Binder design against an Actinomycetes transcriptional regulator

The target is a transcriptional regulator from Actinomycetes, possibly a single domain of it: MPRETIETVARSRAITAAAVLQQLVDLRAYPHRHLAVAAYAPGGDSISQALAAADYLSHTGWELINVTEVGSSRTLHAIMRRR

The starting design is a 94-residue minibinder: GKLTEEQEVQLFQYMIQLFAEFYADVEDYREENGDDAEDDYEEILELYAQAMDRYDDLIENADESDVEDIEEELEEIIEELKEEWRRKRRRRRS

Backbone model:
Amino acid sequence: MPRETIETVARSRAITAAAVLQQLVDLRAYPHRHLAVAAYAPGGDSISQALAAADYLSHTGWELINVTEVGSSRTLHAIMRRR
Amino acid sequence: GKLTEEQEVQLFQYMIQLFAEFYADVEDYREENGDDAEDDYEEILELYAQAMDRYDDLIENADESDVEDIEEELEEIIEELKEEWRRKRRRRRS
């Protein structure tokens, strides 16, 4: 069973969009200013998930800076900065 | 001077981009070598977390003039992780 914890998220500086949207990790304890929100959706929904997670985070003190994509990987990262 | 806020974001974005490219290379390597094992995203994140420890050290000690050198170091860190991942795959196949 995959487990994203505040410890693993803080070490990697990355969290999945699913974990953000399901509120699986308390990001108030996250100690860094930058965070990547990863979305991987082979069915074409990855940008929708990344933007939904970024929108959710924008209400809790985070700002979306950019979205990065590597076409061959189909993984999108929303780059977030804490206000 | 120390890194500016823009330079910190630039380096963070670059590291994330390198990681995404690493993941794509991992998938290509599996296809080329007939490796059907599926790694989940969590396992790949663990490898990336190791790289982020080294990233933290580089950013902490950086100033404005170091950005290009840091980007080169990040490239080397990711190549080392790719080689480590490939080495682990060869052991599984033996």
């Amino acid at each position: 069973m995959p487990r994203e914890t505040i410890e693993t998220v803080a070490r990697s500086r990355a969290i999945t969009a699913a974990a953000v949207l399901q509120q699986l990790v308390d990001l108030r304890a996250y100690p860094h200013r930058h965070l990547a929100v990863a979305a991987y959706a082979p069915g074409g929904d990855s940008i929708s998930q990344a933007l939904a997670a970024a929108d959710y985070l924008s209400h809790t003190g985070w700002e979306l800076i950019n979205v990065t994509e590597v076409g061959s990987s189909r993984t999108l990262h929303a780059i977030m900065r804490r206000r | 001077g120390k890194l500016t806020e823009e330079q910190e974001v630039q380096l963070f974005q670059y590291m994330i981009q390198l990681f995404a490219e690493f993941y794509a290379d991992v998938e290509d390597y599996r296809e080329e070598n007939g490796d059907d094992a599926e790694d989940d995203y969590e396992e790949i994140l663990e490898l990336y977390a190791q790289a982020m420890d080294r990233y933290d050290d580089l950013i902490e000690n950086a100033d404005e003039s170091d950005v290009e050198d840091i980007e080169e170091e990040l490239e080397e860190i990711i190549e080392e992780l790719k080689e480590e991942w490939r080495r682990k795959r060869r052991r599984r196949r033996s």

Every structure and every rise or fall in binding described here is a computed prediction, unconfirmed by measurement.

With the starting sequence as our working design, would Q13L+A24R be expected to raise or lower binding?

Result: Lower it sharply, most likely. In the binder's first helix, Q13 rests against target I79, while A24 grazes the loop carrying target V70, S72 and S73. The mutant cannot be placed reliably on the target. Losing a polar amide or crowding the loop with arginine could each be responsible.

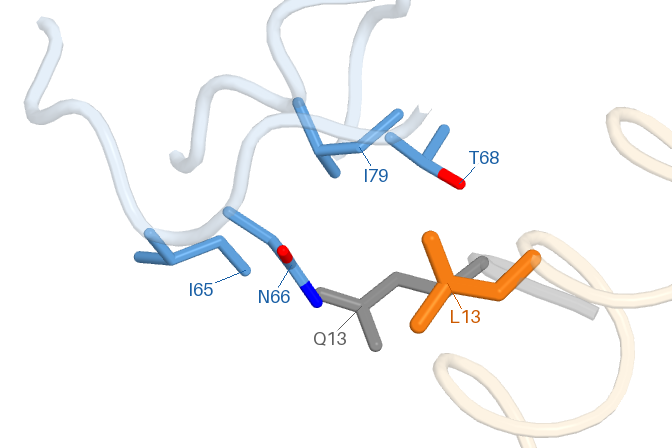
Q13L beside target I65, N66, T68 and I79, with the old side chain gray, the new one orange and target residues blue. Here and below, any dashes link polar atoms that lie close in one sampled model; the text goes by what most predictions agree on, which may be fewer bonds.

Would taking D56Y in place of the working design improve our hit?

Result: No, a predicted setback. D56, in the binder's second helix, forms a salt bridge with R13 in a target loop. Tyrosine still lies against that arginine, but its bulky, neutral ring seems a poor substitute for the negative charge.

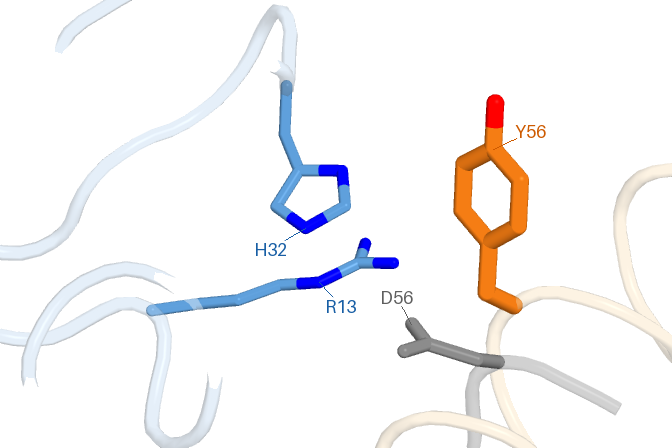
D56Y with target R13 and H32.

Is A49E+D56N harmful or helpful?

Result: Very harmful, by prediction. Binder A49 sits against R11 and S12 of a target helix, where glutamate may be too large, and asparagine removes the charge that D56 offers target R13. No dependable complex emerges, so we cannot apportion the blame.

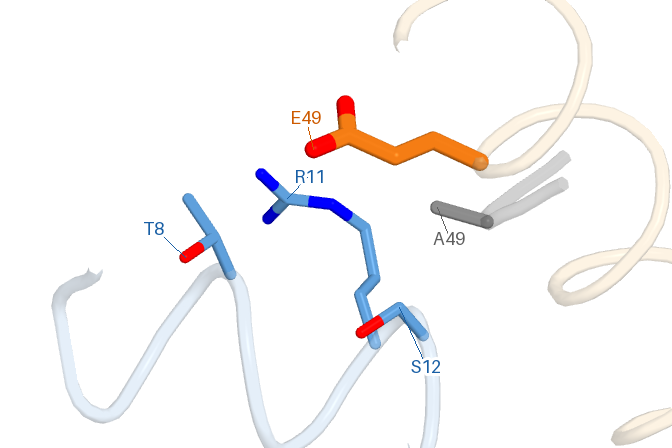
A49E with target T8, R11 and S12.

Should we expect F12L to strengthen or weaken binding?

Result: Weaken it, most likely. Binder F12, in the first helix, spreads across target R13 and the strand residues H34, L35, A36 and I79. Leucine keeps only R13. It is hydrophobic too, but apparently lacks the breadth to cover this surface.

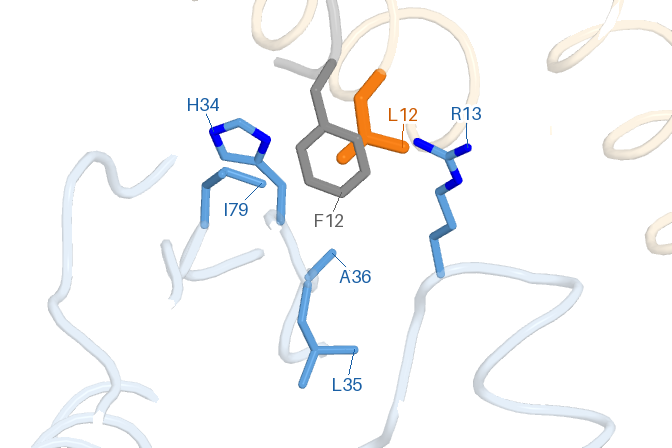
F12L with target R13, H34, L35, A36 and I79.

Would switching to Y55W give us a better binder?

Result: No, it is predicted to be a lateral change. Y55, in the binder's second helix, leans on target R13, and tryptophan only brushes it. That contact seems to contribute little, and we keep tyrosine.

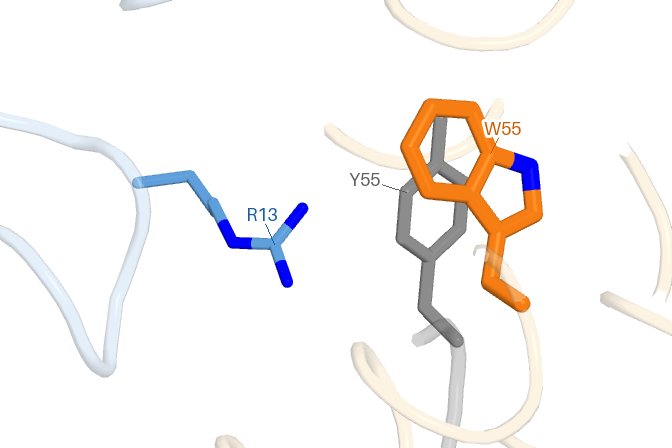
Y55W with target R13.

Does F12A help or harm?

Result: It harms greatly, the prediction suggests. Alanine strips away the binder's ring that covers target H34, L35, A36 and I79, and no clear binding mode remains. A methyl group presumably leaves most of that surface unfilled.

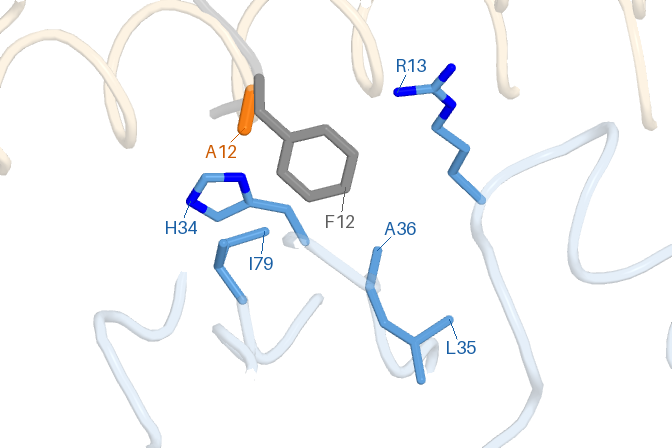
F12A with target R13, H34, L35, A36 and I79.

Relative to the working design, would F12V+D56Q be expected to raise or lower binding?

Result: Lower it a great deal, most likely. Valine shrinks the binder's contact with the target's strands, and glutamine cannot form the salt bridge of D56. Both original residues touch target R13, and with both replaced the docking becomes uncertain. This mutant cannot separate their effects.

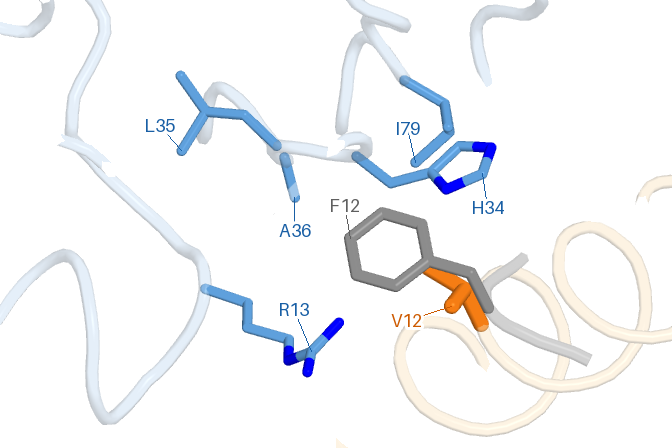
F12V with target R13, H34, L35, A36 and I79.

Would F12K+I16V improve our hit?

Result: No, a large predicted setback. Binder I16 lies a helical turn from F12, against target A36, H77 and I79, so together they make a continuous hydrophobic patch. Lysine brings a positive charge into it, near target R13, and valine shortens its reach. Either may explain why the mutant finds no convincing fit.

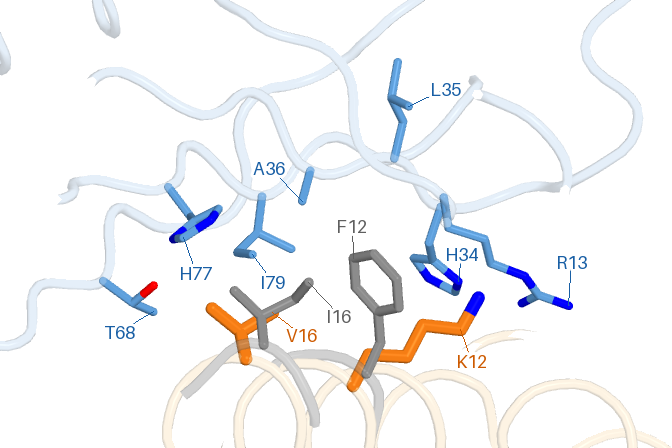
F12K+I16V laid onto the earlier design's pose, with target R13, H34, L35, A36, T68, H77 and I79.

Is A20L harmful or helpful?

Result: Harmful, in the model. A20, in the binder's first helix, nestles against target V70. Leucine meets target H77 instead, which suggests that it is too large to sit where alanine does.

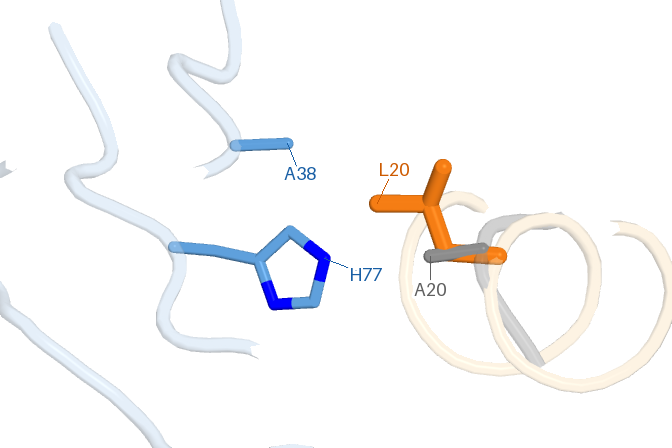
A20L with target A38 and H77, the old binder laid onto the new pose.

Would A20T+D56V be expected to tighten or loosen binding?

Result: Neither; it would likely leave binding about unchanged. Binder T20 keeps target V70 and adds T75 and H77, while binder V56 gives up the salt bridge and hardly reaches target R13. Binder Y48 also gains a hydrogen bond to the backbone of target S12. Gains may be offsetting a loss, but evidently the salt bridge is not indispensable. Neither swap is kept.

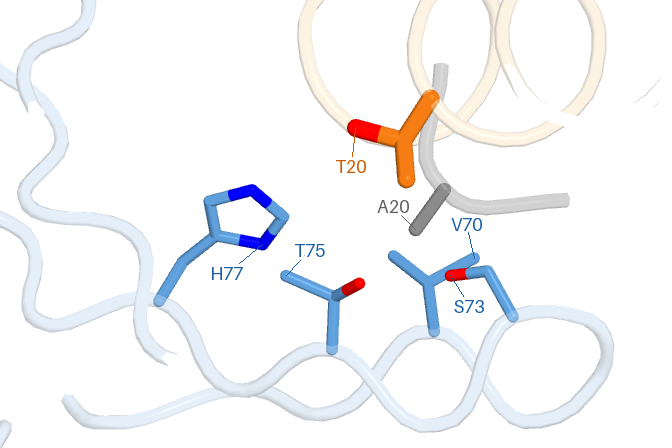
A20T with target V70, S73, T75 and H77.

Would trading the working design for F12I move us forward?

Result: No, a major setback is predicted. The binder's contacts with target R13 and the strands give way to an unresolved placement. Isoleucine is the size of leucine yet fares worse, perhaps because branching next to the backbone suits both the helix and this surface less well.

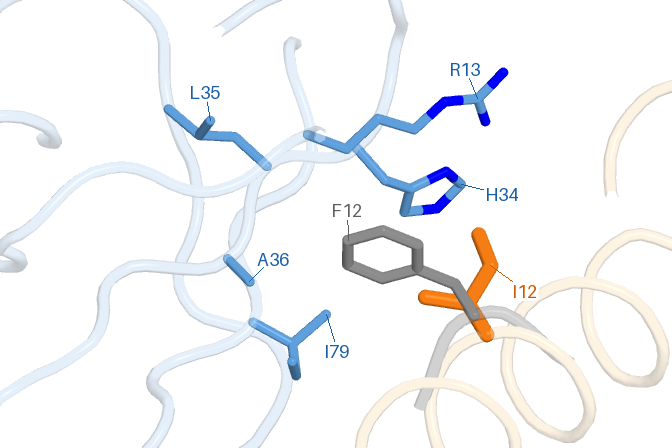
F12I with target R13, H34, L35, A36 and I79.

Is E5L+F19H a help or a harm?

Result: A harm, by prediction. Binder E5, early in the first helix, forms a salt bridge with target loop residue R33, which leucine merely touches. Binder F19 skims target H77, and histidine makes no lasting target contact. Binder Y48 gains a hydrogen bond to the backbone of target S12, but this seems insufficient. The lost charge pair is a plausible cause, though F19H may contribute.

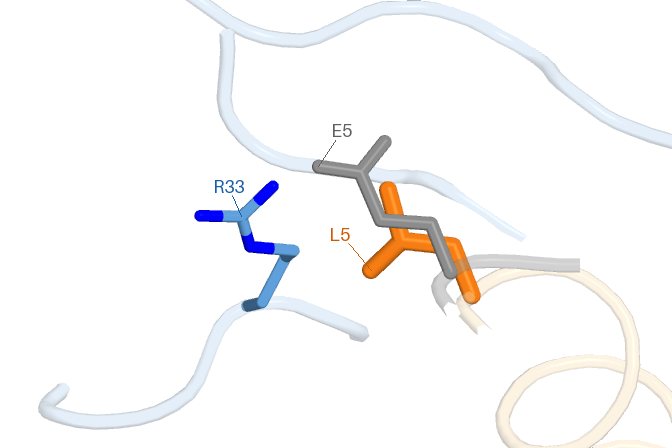
E5L with target R33.

Would A24E+M52Q be expected to raise or lower binding?

Result: Raise it, most likely. Where binder A24 scarcely reaches the target's loop, glutamate hydrogen bonds to S72, S73 and the backbone of S73; serine hydroxyls are natural partners for a carboxylate. In the second helix, M52 rests against target S12 and R13, whereas glutamine hydrogen bonds to R13 and the backbone of R11 and S12. Either swap could supply the gain, and both enter the working design.

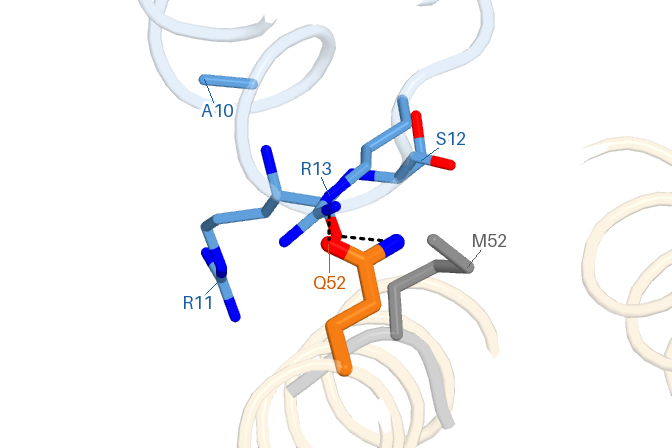
M52Q with target A10, R11, S12 and R13.

Would F12W+L45W improve on this working design?

Result: No, a predicted setback. Binder W12 keeps target H34, L35, A36 and I79 but loses R13. Position 45, in the second helix, moves from target T8 to S12, A14, I15 and T16. The binder shifts, perhaps to accommodate the larger rings. It gains contacts with target Y40 and R74, but loses I16's contact with target A36 and the bonds from its E42 and Q52 to target R11. New contacts need not repay the ones they displace.

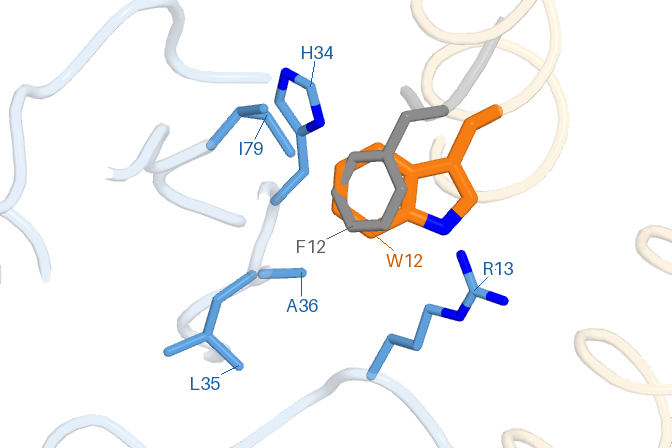
F12W with target R13, H34, L35, A36 and I79.

Is V9D harmful or helpful?

Result: Helpful, the model suggests. V9, in the binder's first helix, touches target H34 and I65. Aspartate keeps I65, hydrogen bonds to H34 and forms a salt bridge with target R81, so this edge of the hydrophobic patch seems to favor an acid. Elsewhere, binder Q17 gains a hydrogen bond to target T68, while contacts with target T8 and R11 loosen. V9D joins the working design.

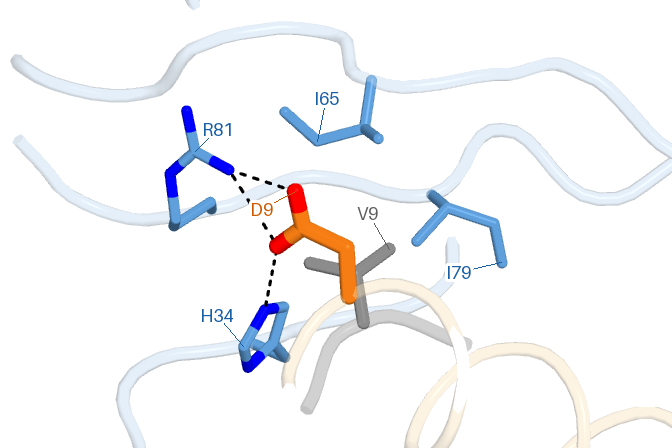
V9D with target H34, I65, I79 and R81.

Should E8D be expected to raise or lower binding?

Result: Lower it, most likely. Binder E8, in the first helix, makes a salt bridge with target R33. Aspartate has the same charge but is a methylene shorter, and only grazes target H34. Although binder D9 gains contact with target R81, the missing reach seems to matter more.

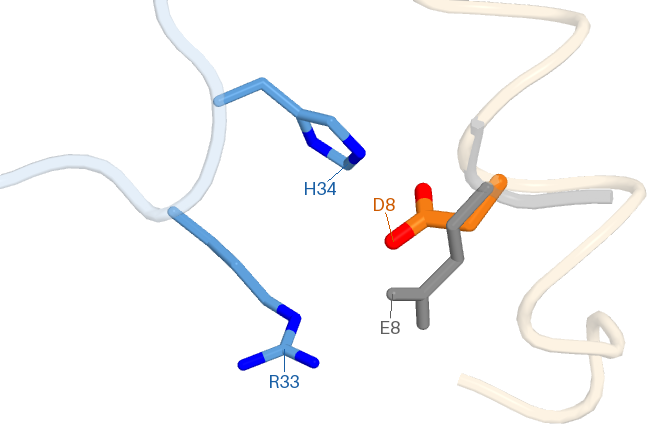
E8D with target R33 and H34.

Would switching to D9Y+E27S improve our hit?

Result: No, a severe predicted setback, with no trustworthy arrangement of the two chains. Tyrosine removes binder D9's salt bridge to target R81 and puts a large ring beside target H34 and I65. Binder E27, further along the first helix, only brushes target M1, so D9Y is the likelier cause, though it is not tested alone.

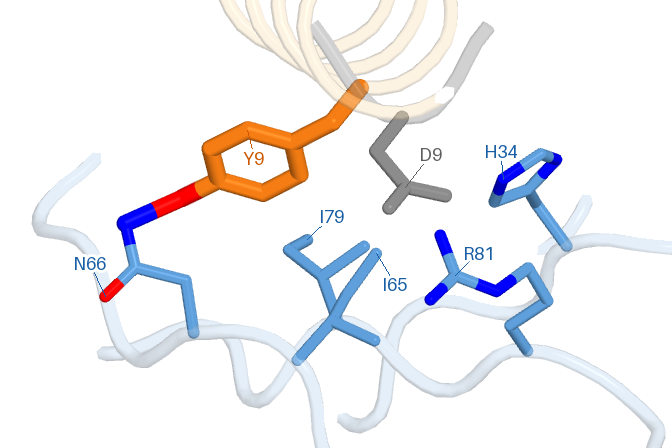
D9Y with target H34, I65, N66, I79 and R81.

Is Y48I+Q52M harmful or helpful?

Result: Helpful, by prediction. In the binder's second helix, Y48 lies against target R11 and S12, and isoleucine keeps just S12. Restoring methionine at 52 gives up hydrogen bonds to target R13 while staying against it. These losses do not explain the gain, but the first helix may settle better: binder D9 gains contact with target R81, binder I16 with target I79, and binder Y23 hydrogen bonds to the backbone of target S12. Both swaps are carried forward, and glutamine at 52 is evidently not required.

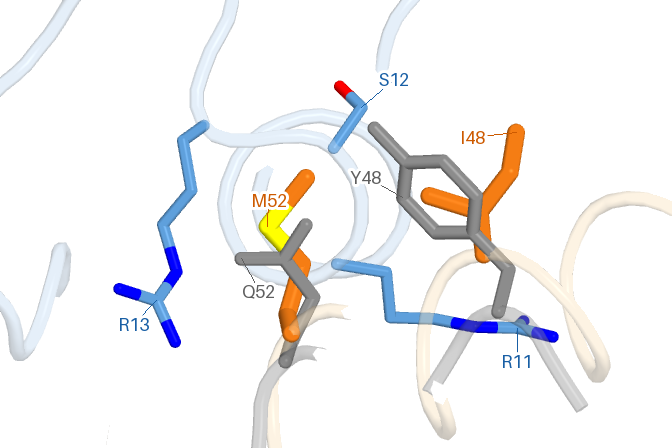
Y48I+Q52M with target R11, S12 and R13.

Would F12V, made alone in this working design, be expected to raise or lower binding?

Result: Lower it sharply, most likely. Binder V12 retains target H34 but loses R13, L35, A36 and I79. Further along, binder Q13 loses target T68 and binder E24 loses contacts with target R74. The ring appears to seat the whole helix, and the accumulated polar contacts cannot replace it.

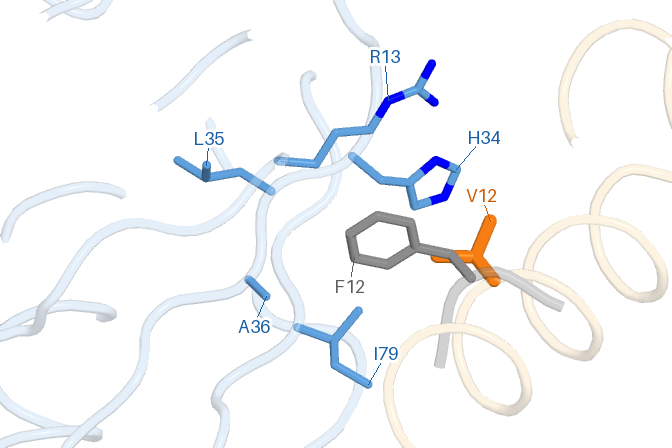
F12V with target R13, H34, L35, A36 and I79.

The best design overall is the starting sequence with V9D+A24E+Y48I, and it is predicted to bind far better, through a confidently modelled interface: GKLTEEQEDQLFQYMIQLFAEFYEDVEDYREENGDDAEDDYEEILELIAQAMDRYDDLIENADESDVEDIEEELEEIIEELKEEWRRKRRRRRS

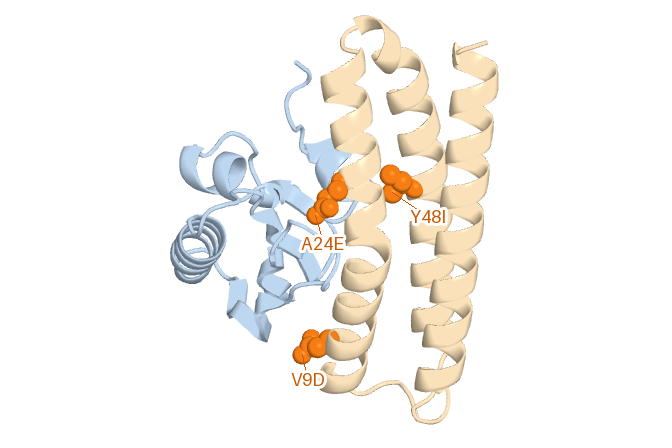
The whole final complex, with the target pale blue, the binder pale orange and side chains that differ from the start as orange spheres.

What, then, does this target want? The predictions favor a hydrophobic center on the binder's first helix, with phenylalanine at 12 covering target R13, H34, L35, A36 and I79, and I16 beside it. Smaller side chains at 12 all fare worse, as does the mutant carrying tryptophan there.

Around that center, they favor acids long enough to reach the target's arginines: binder E5 and E8 toward R33, D9 toward R81 and H34, E24 and D28 toward the loop around R74, E46 toward R11, and D56 toward R13. Single swaps support this at 8, 9 and 56, although D56 can be lost in one pairing at little cost. Binder Q13 and Q17 add hydrogen bonds to target N66 and T68. On the second helix, the best design sets I48, A49 and M52 against target R11, S12 and R13, though these positions are only varied in pairs.

The predictions argue against shrinking F12, shortening E8, or putting bulky side chains such as leucine at 20 and tyrosine at 56. They also caution against judging a swap by its own hydrogen bonds, since a mutant can give some up and still be expected to bind better.